A helical protein surface offers a binder little to wrap around, so recognition depends on matching small nonpolar patches while accommodating the charges between them. The site considered here, on peptidoglycan-associated lipoprotein, poses that problem: aromatic and aliphatic side chains lie among glutamates and arginines, with loops at either end. The binder is an 83-residue miniprotein of two helices.

Target sequence: MTPKILTASVVLASLALAGCAGKPKELPPQPEAATTTRTPPPPPTPAPAGPVPGSQADFLASVISDTIHFELDKYNVDTESQGILQSQAQWLAKYPGKKITIEGHCDERGTREYNLALGERRANAAKTYLVGLGVDASRINTVSYGKERPIALGSDEASWAKNRRAVTITVE

Starting binder: RRREEERERELKREREENKILEKYYRQARRVDKRFDRKFDRVRRRGGKNTKKESMKLYIEADQKQNEAFEKFERELREERRKR

Predicted structure:
Amino acid sequence: MTPKILTASVVLASLALAGCAGKPKELPPQPEAATTTRTPPPPPTPAPAGPVPGSQADFLASVISDTIHFELDKYNVDTESQGILQSQAQWLAKYPGKKITIEGHCDERGTREYNLALGERRANAAKTYLVGLGVDASRINTVSYGKERPIALGSDEASWAKNRRAVTITVE
Amino acid sequence: RRREEERERELKREREENKILEKYYRQARRVDKRFDRKFDRVRRRGGKNTKKESMKLYIEADQKQNEAFEKFERELREERRKR
Repeated sequence: MTPKILTASVVLASLALAGCAGKPKELPPQPEAATTTRTPPPPPTPAPAGPVPGSQADFLASVISDTIHFELDKYNVDTESQGILQSQAQWLAKYPGKKITIEGHCDERGTREYNLALGERRANAAKTYLVGLGVDASRINTVSYGKERPIALGSDEASWAKNRRAVTITVE
Repeated sequence: RRREEERERELKREREENKILEKYYRQARRVDKRFDRKFDRVRRRGGKNTKKESMKLYIEADQKQNEAFEKFERELREERRKR
């Protein structure tokens, strides 16, 4: 019955042999087919050609950032943020059917209602800048999360600076 | 007594800040209504300048919303100085 174990290994062909890893590299004793199937390994699968054009992954790979940041209680778009939004506008020009949502966010300080209003102004500051670059306003939705969705949880300036942001998300 | 007075002062502060917030929302809605009528006129007029006119109008509307928000911030700071 020793050969039986080898036969059972043939059933494991699914496993080891599909080339991923099976060690006994071995194929079951097929055969002759094995030598004939010394098909050269398929050419290495080309690295994925990159993200699907127009996808969220493509957006993230193409723009400087999906996120701009603000100083405490401010919603102005500074020079760094202008550059970021310019890269987003260029991507949106490549895909004129794509829409985005811009989320406005704040750090933990202040009331919930104040931060909802400030977050809305931050999201709209980003939207208005994109509109001034030629992106149609109907392609841009805004939402404010105020202080309810922090990305950093510390109660210190480093964490607060990360939370004072507007984030662009593509809509499929 | 003393705790009850502190609680009553806090409730009064909340009511005053809520009045300021409600005033802001009324102003923001007035701005929205005014510009909705202006957008409707641009759309009804039509023509090749509709996109450029709509863009300018959107930027103006956002500027008016920012002015309303900044007034709200100033009023909120003034109310908080009374504490």

All structures and outcomes here come from computer modelling, so they are forecasts of binding and not measurements.

At the outset, the binder's second helix supplies most of the contact, running from Met55, beside target Val131, to Leu76, beside target Tyr114. Its first helix contributes Leu21, against target Glu113. Each candidate carries one or more swaps in the binder and is compared with the parent sequence, the best design up to that point.

The candidate Y58F+D62S+L76M is predicted to weaken binding greatly, and the model cannot place it reliably. In the parent, binder Tyr58 hydrogen-bonds to target Asn124, Asp62 forms a salt bridge with target Arg121, and Leu76 rests on target Tyr114. Phenylalanine lacks the hydroxyl and serine the charge, so lost polar pairing is a plausible cause, though no swap can be blamed individually.

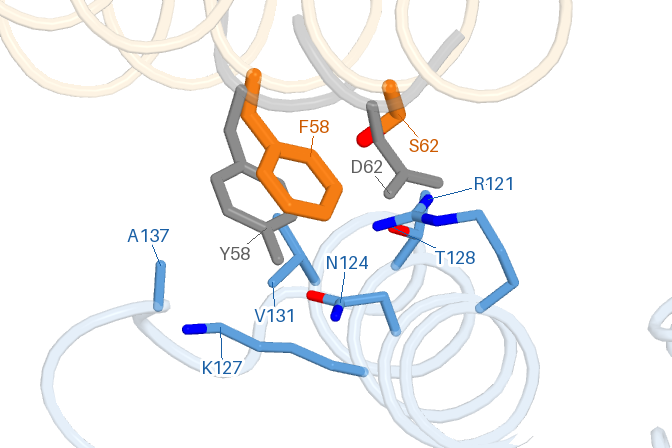
Y58F and D62S laid onto the parent's pose near target Arg121, Asn124 and Thr128, with old side chains gray, new ones orange and target residues blue. The close-ups each come from a single predicted structure, whose polar contacts are dashed; a bond that most other predictions lack is treated as absent in the text.

Y58Q+N66W also brings a large predicted loss, with no dependable pose. Glutamine removes the ring that lies across target Lys127, Thr128, Val131 and Ala137. Tryptophan puts a bulky indole where binder Asn66 hydrogen-bonds to target Arg121 and touches Tyr75. Either change could disturb the fit.

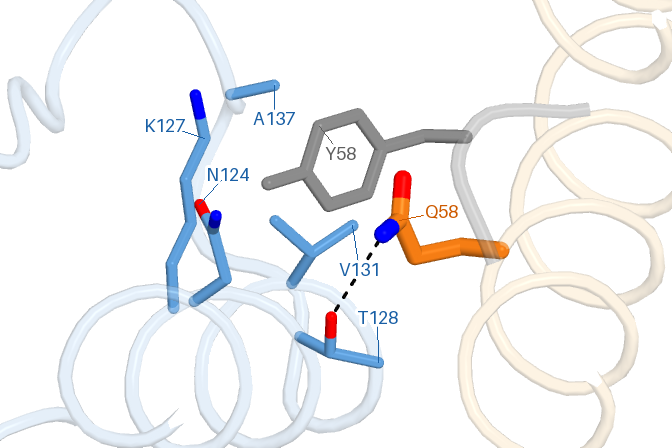
Y58Q beside target Asn124, Lys127, Thr128, Val131 and Ala137.

F69L alone is predicted to be very harmful, again leaving the binder's placement uncertain. Binder Phe69 sits among target Tyr75, Ala117, Leu118 and Arg121. Leucine is also hydrophobic, so the patch seems to need the reach and flat face of a ring.

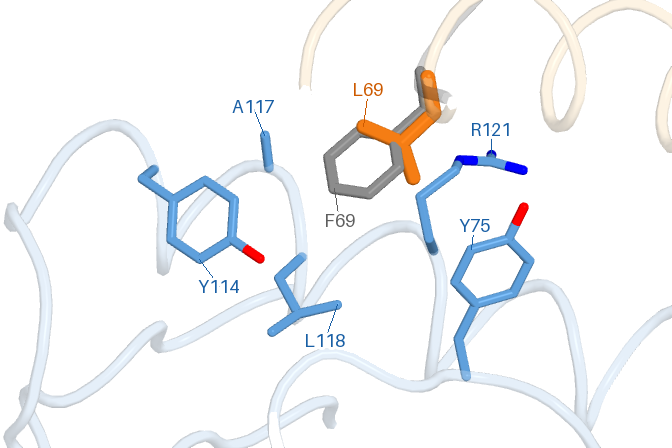
F69L laid onto the parent's pose among target Tyr75, Tyr114, Ala117, Leu118 and Arg121.

With F39I, the modelled interaction gets stronger. Neither side chain at this first-helix position holds a steady contact with the target, so the contacts do not explain the gain. The swap enters the parent sequence.

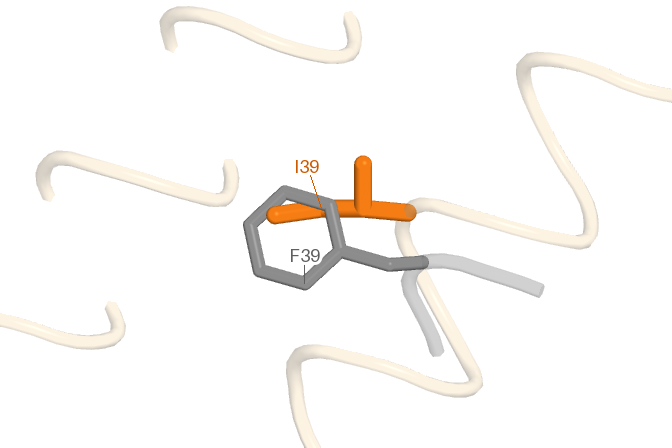
F39I, with no target residue close enough to be drawn.

Y25R+D32N is predicted to strengthen binding, and both swaps are kept. Binder Tyr25 only grazes target Glu113 and Ala117, whereas arginine lies against target Glu120 and forms a salt bridge with it. Binder Asn32 hydrogen-bonds to target Asn124, where the aspartate had no lasting partner.

The pose shifts as well. Binder Leu21 reaches target Leu116, and binder Glu17 meets target Glu113 despite their like charges. On the second helix, Met55 leaves target Val131, and Tyr58 gives up target Asn124 and Lys127. The benefit probably comes from engaging the first helix more fully, though the two swaps' shares are unresolved.

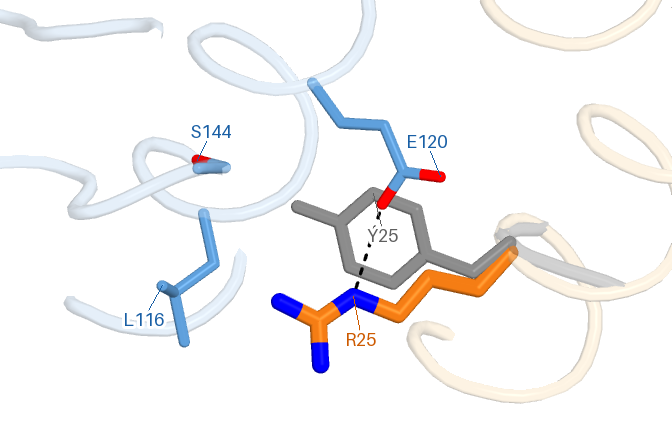
Y25R near target Leu116 and Glu120, with the old binder laid onto the new pose.

For D62A+Q65Y+N66E, the prediction is a large loss. All three positions face target Arg121. Alanine forfeits the salt bridge and backbone hydrogen bond of binder Asp62, while Glu66 loses the asparagine's hydrogen bond and rests on target Tyr75. Binder Tyr65 extends its packing to target Asn124 and Thr128, but the added surface apparently cannot replace the polar network around the arginine.

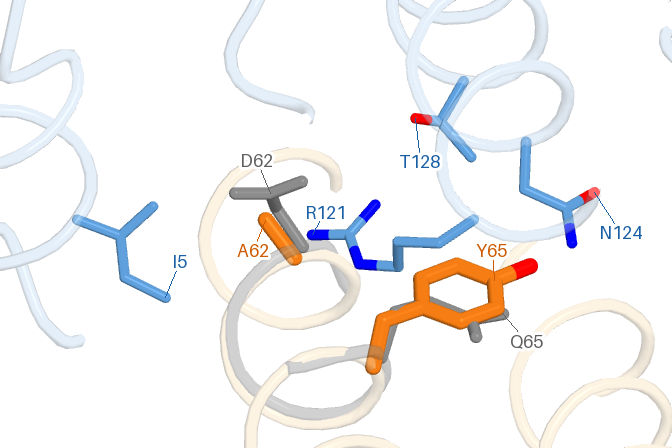
Q65Y and D62A near target Arg121, Asn124 and Thr128, with the old binder laid onto the new pose.

E14R+Y58Q+E73R leaves predicted binding about the same, and the parent stays. Binder Arg14 approaches the like charge of target Arg112, while binder Arg73 lies on target Tyr114, which the glutamate only brushed. Binder Gln58 keeps target Thr128 and trades Tyr129 for Gly132. In this pose, then, the ring at position 58 looks dispensable, although opposing effects may cancel.

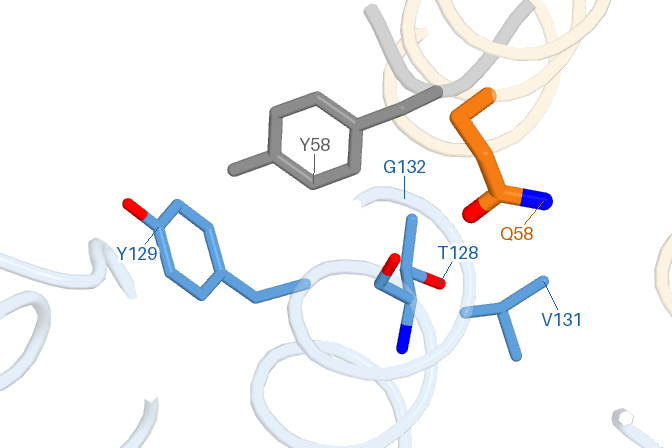
Y58Q beside target Thr128, Tyr129, Val131 and Gly132.

The modelled interaction gets much weaker with E14A+R25Y+R80K. Binder positions 14 and 80 lose only glancing contacts, with target Glu113 and Thr111 respectively. Restoring Tyr25 removes the salt bridge to target Glu120, and the pose shifts, taking binder Leu21 off target Leu116. The lost ion pair is the likeliest cause, consistent with the gain when Arg25 arrived, though neither candidate isolates it.

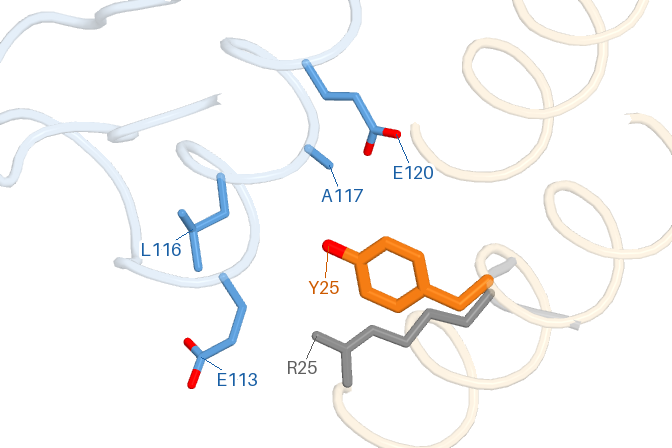
R25Y near target Leu116, Ala117 and Glu120, with the old binder laid onto the new pose.

A28R+F72L is predicted to be harmful. Binder Arg28 makes its own salt bridge to target Glu120, but Leu72 scarcely reaches target Tyr114, where phenylalanine covered both that ring and Ala117. The binder moves, and its Leu21 exchanges target Leu116 for Tyr114. An added ion pair evidently does not guarantee a better overall fit.

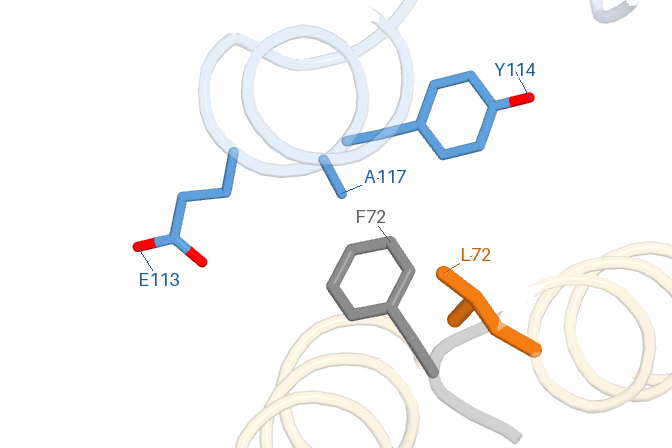
F72L beside target Glu113, Tyr114 and Ala117.

Trimming the first helix with L21A gives a large predicted loss. Binder Leu21 covers target Glu113, Leu116 and Ala117, while alanine retains only a faint touch on Glu113. New contacts elsewhere, including a hydrogen bond from binder Glu73 to target Tyr114, do not appear to make up for the uncovered nonpolar surface.

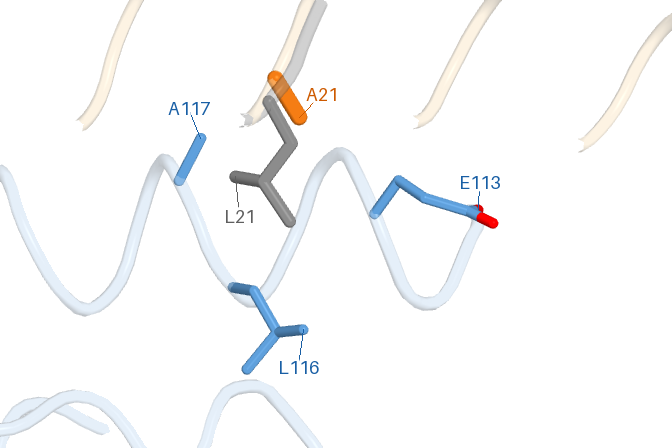
L21A facing target Glu113, Leu116 and Ala117.

Enlarging the same residue with L21F is predicted to weaken binding too, though less severely. The ring touches only target Glu113, and the pose shifts, pulling binder Arg25 out of its packing against target Glu120. Together, the two variants suggest that this spot selects for shape: alanine is too short, and phenylalanine too broad or rigid.

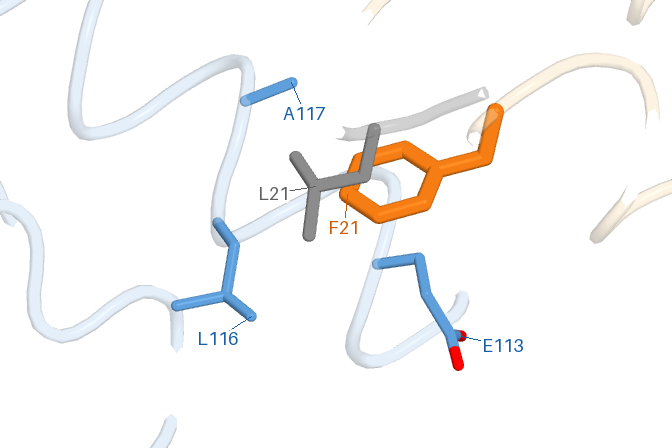
L21F facing target Glu113, Leu116 and Ala117.

R43A is predicted to be harmless, but offers no gain and is not kept. Binder Arg43 hydrogen-bonds to the backbone of target Val131 and lies against Gly134, and alanine does neither. Such contacts at the rim may be worth little because water competes for them.

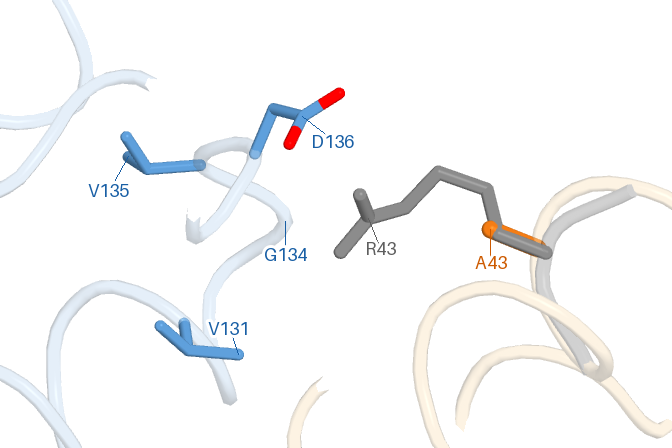
R43A near target Val131, Gly134, Val135 and Asp136.

D36Q+S54L+F72I likewise makes no clear difference to predicted binding and is set aside. None of the new side chains holds the target steadily. Binder position 36 loses a salt bridge to target Lys127, position 54 a light touch on Gly132, and position 72 its packing on Tyr114 and Ala117. The pose shifts, bringing binder Leu21 onto target Tyr114 and binder Tyr24 onto target Arg121, which may compensate. Phe72 is therefore not indispensable in every setting.

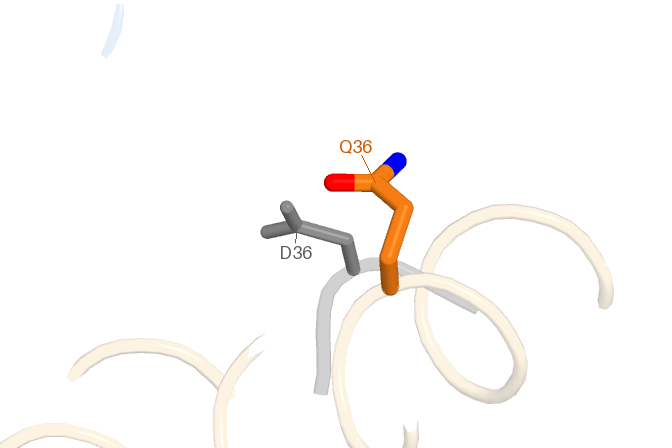
D36Q, with the old binder laid onto the new pose and no target residue close enough to be drawn.

Y24L is predicted to be very harmful. Binder Tyr24 spans target Ala117 and Glu120, whereas leucine hardly reaches Ala117. Farther along the helix, Asp36 loses target Lys127 and Ala137, and Ile39 loses target Val131, a contact it has in the current parent. The ring may help seat the whole first helix.

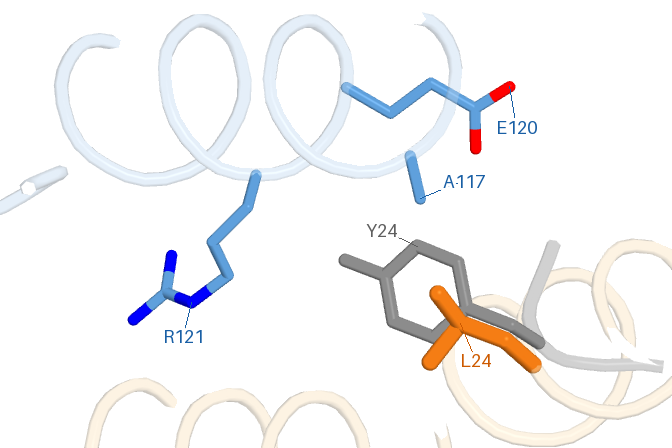
Y24L beside target Ala117, Glu120 and Arg121.

A predicted loss follows I39L+Q65Y. Binder Leu39 touches target Val131 just as isoleucine does, and binder Tyr65 adds target Asn124 to its contact with Arg121. Binder Phe35 gains target Thr128 and Val131, but the salt bridge from binder Asp36 to target Lys127 disappears. The contacts give no clear cause. Both candidates containing Tyr65 fare worse in the model, although it is never tested alone.

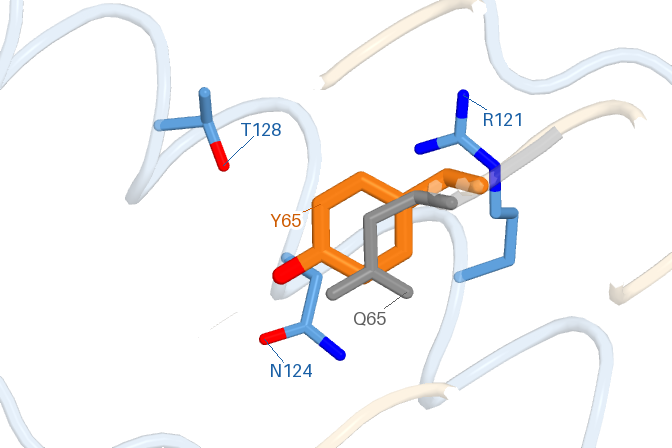
Q65Y beside target Arg121, Asn124 and Thr128.

With F69E, the modelled interaction gets far weaker and no trustworthy pose emerges. In this parent, binder Phe69 touches target Tyr75, Tyr114, Ala117, Leu118 and Arg121. Glutamate could in principle pair with the arginine, but would place a charge against largely nonpolar neighbors. As with leucine, the missing ring is the likely problem.

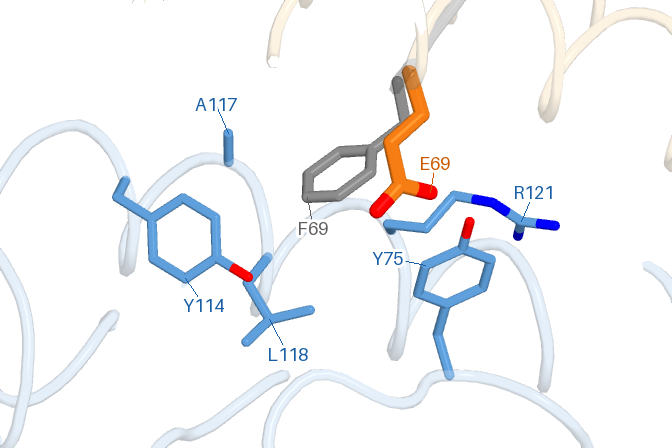
F69E laid onto the parent's pose among target Tyr75, Tyr114, Ala117, Leu118 and Arg121.

A28S+S54G+L76H is predicted to be helpful, and all three swaps are kept. Binder His76 preserves leucine's packing on target Tyr114, and also touches and hydrogen-bonds to target Thr111. A polar ring plausibly suits this boundary between an aromatic side chain and a loop hydroxyl. Binder Ser28 has no steady contact and Gly54 only skims target Gly132, but their effects cannot be separated from the histidine's. Elsewhere, binder Phe35 settles on target Thr128 and Val131 and binder Met55 on target Tyr129, while binder Asp36 releases target Lys127 and Ala137 and binder Leu21 leaves target Glu113.

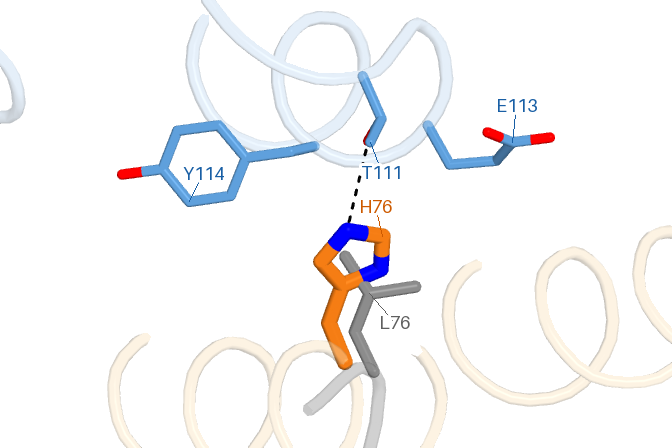
L76H beside target Thr111, Glu113 and Tyr114.

The best design overall is thus Y25R+A28S+D32N+F39I+S54G+L76H. It is predicted to bind far more strongly than the starting binder, with a confidently modelled interface that uses both helices.

Final binder: RRREEERERELKREREENKILEKYRRQSRRVNKRFDRKIDRVRRRGGKNTKKEGMKLYIEADQKQNEAFEKFEREHREERRKR

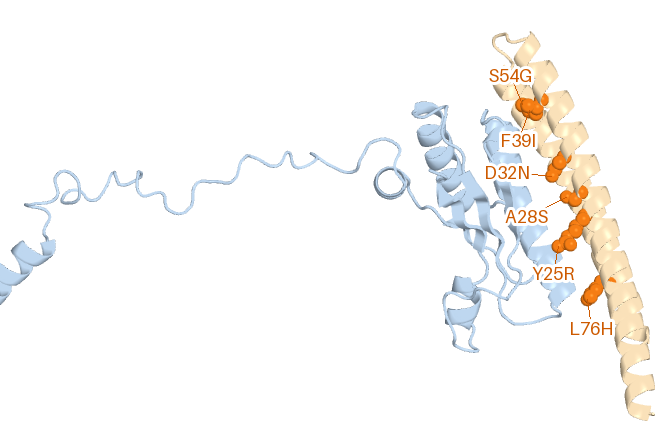
The final complex, with the target pale blue, the binder pale orange and side chains that differ from the start as orange spheres.

The predictions favor a binder that covers the nonpolar surface around target Ala117 with well-matched shapes. The firmest evidence, from single swaps, supports phenylalanine at binder position 69, leucine at 21 and tyrosine at 24. Isoleucine at 39, which ends up against target Val131, is preferred to phenylalanine.

Around that core, with less certainty because the swaps came in groups, the model favors complementary polar side chains: binder Arg25 for target Glu120, Asp62 and Asn66 for target Arg121, Asn32 for target Asn124, and His76 for target Thr111 and Tyr114. Binder Arg43 appears expendable, and Asp36, Tyr58 and Phe72 can be replaced in some combinations. The changes to avoid, by these predictions, are replacing the rings at 24 and 69 with leucine, putting a negative charge at 69, shrinking or enlarging Leu21, and giving up the polar partners of target Glu120 and Arg121 for extra packing.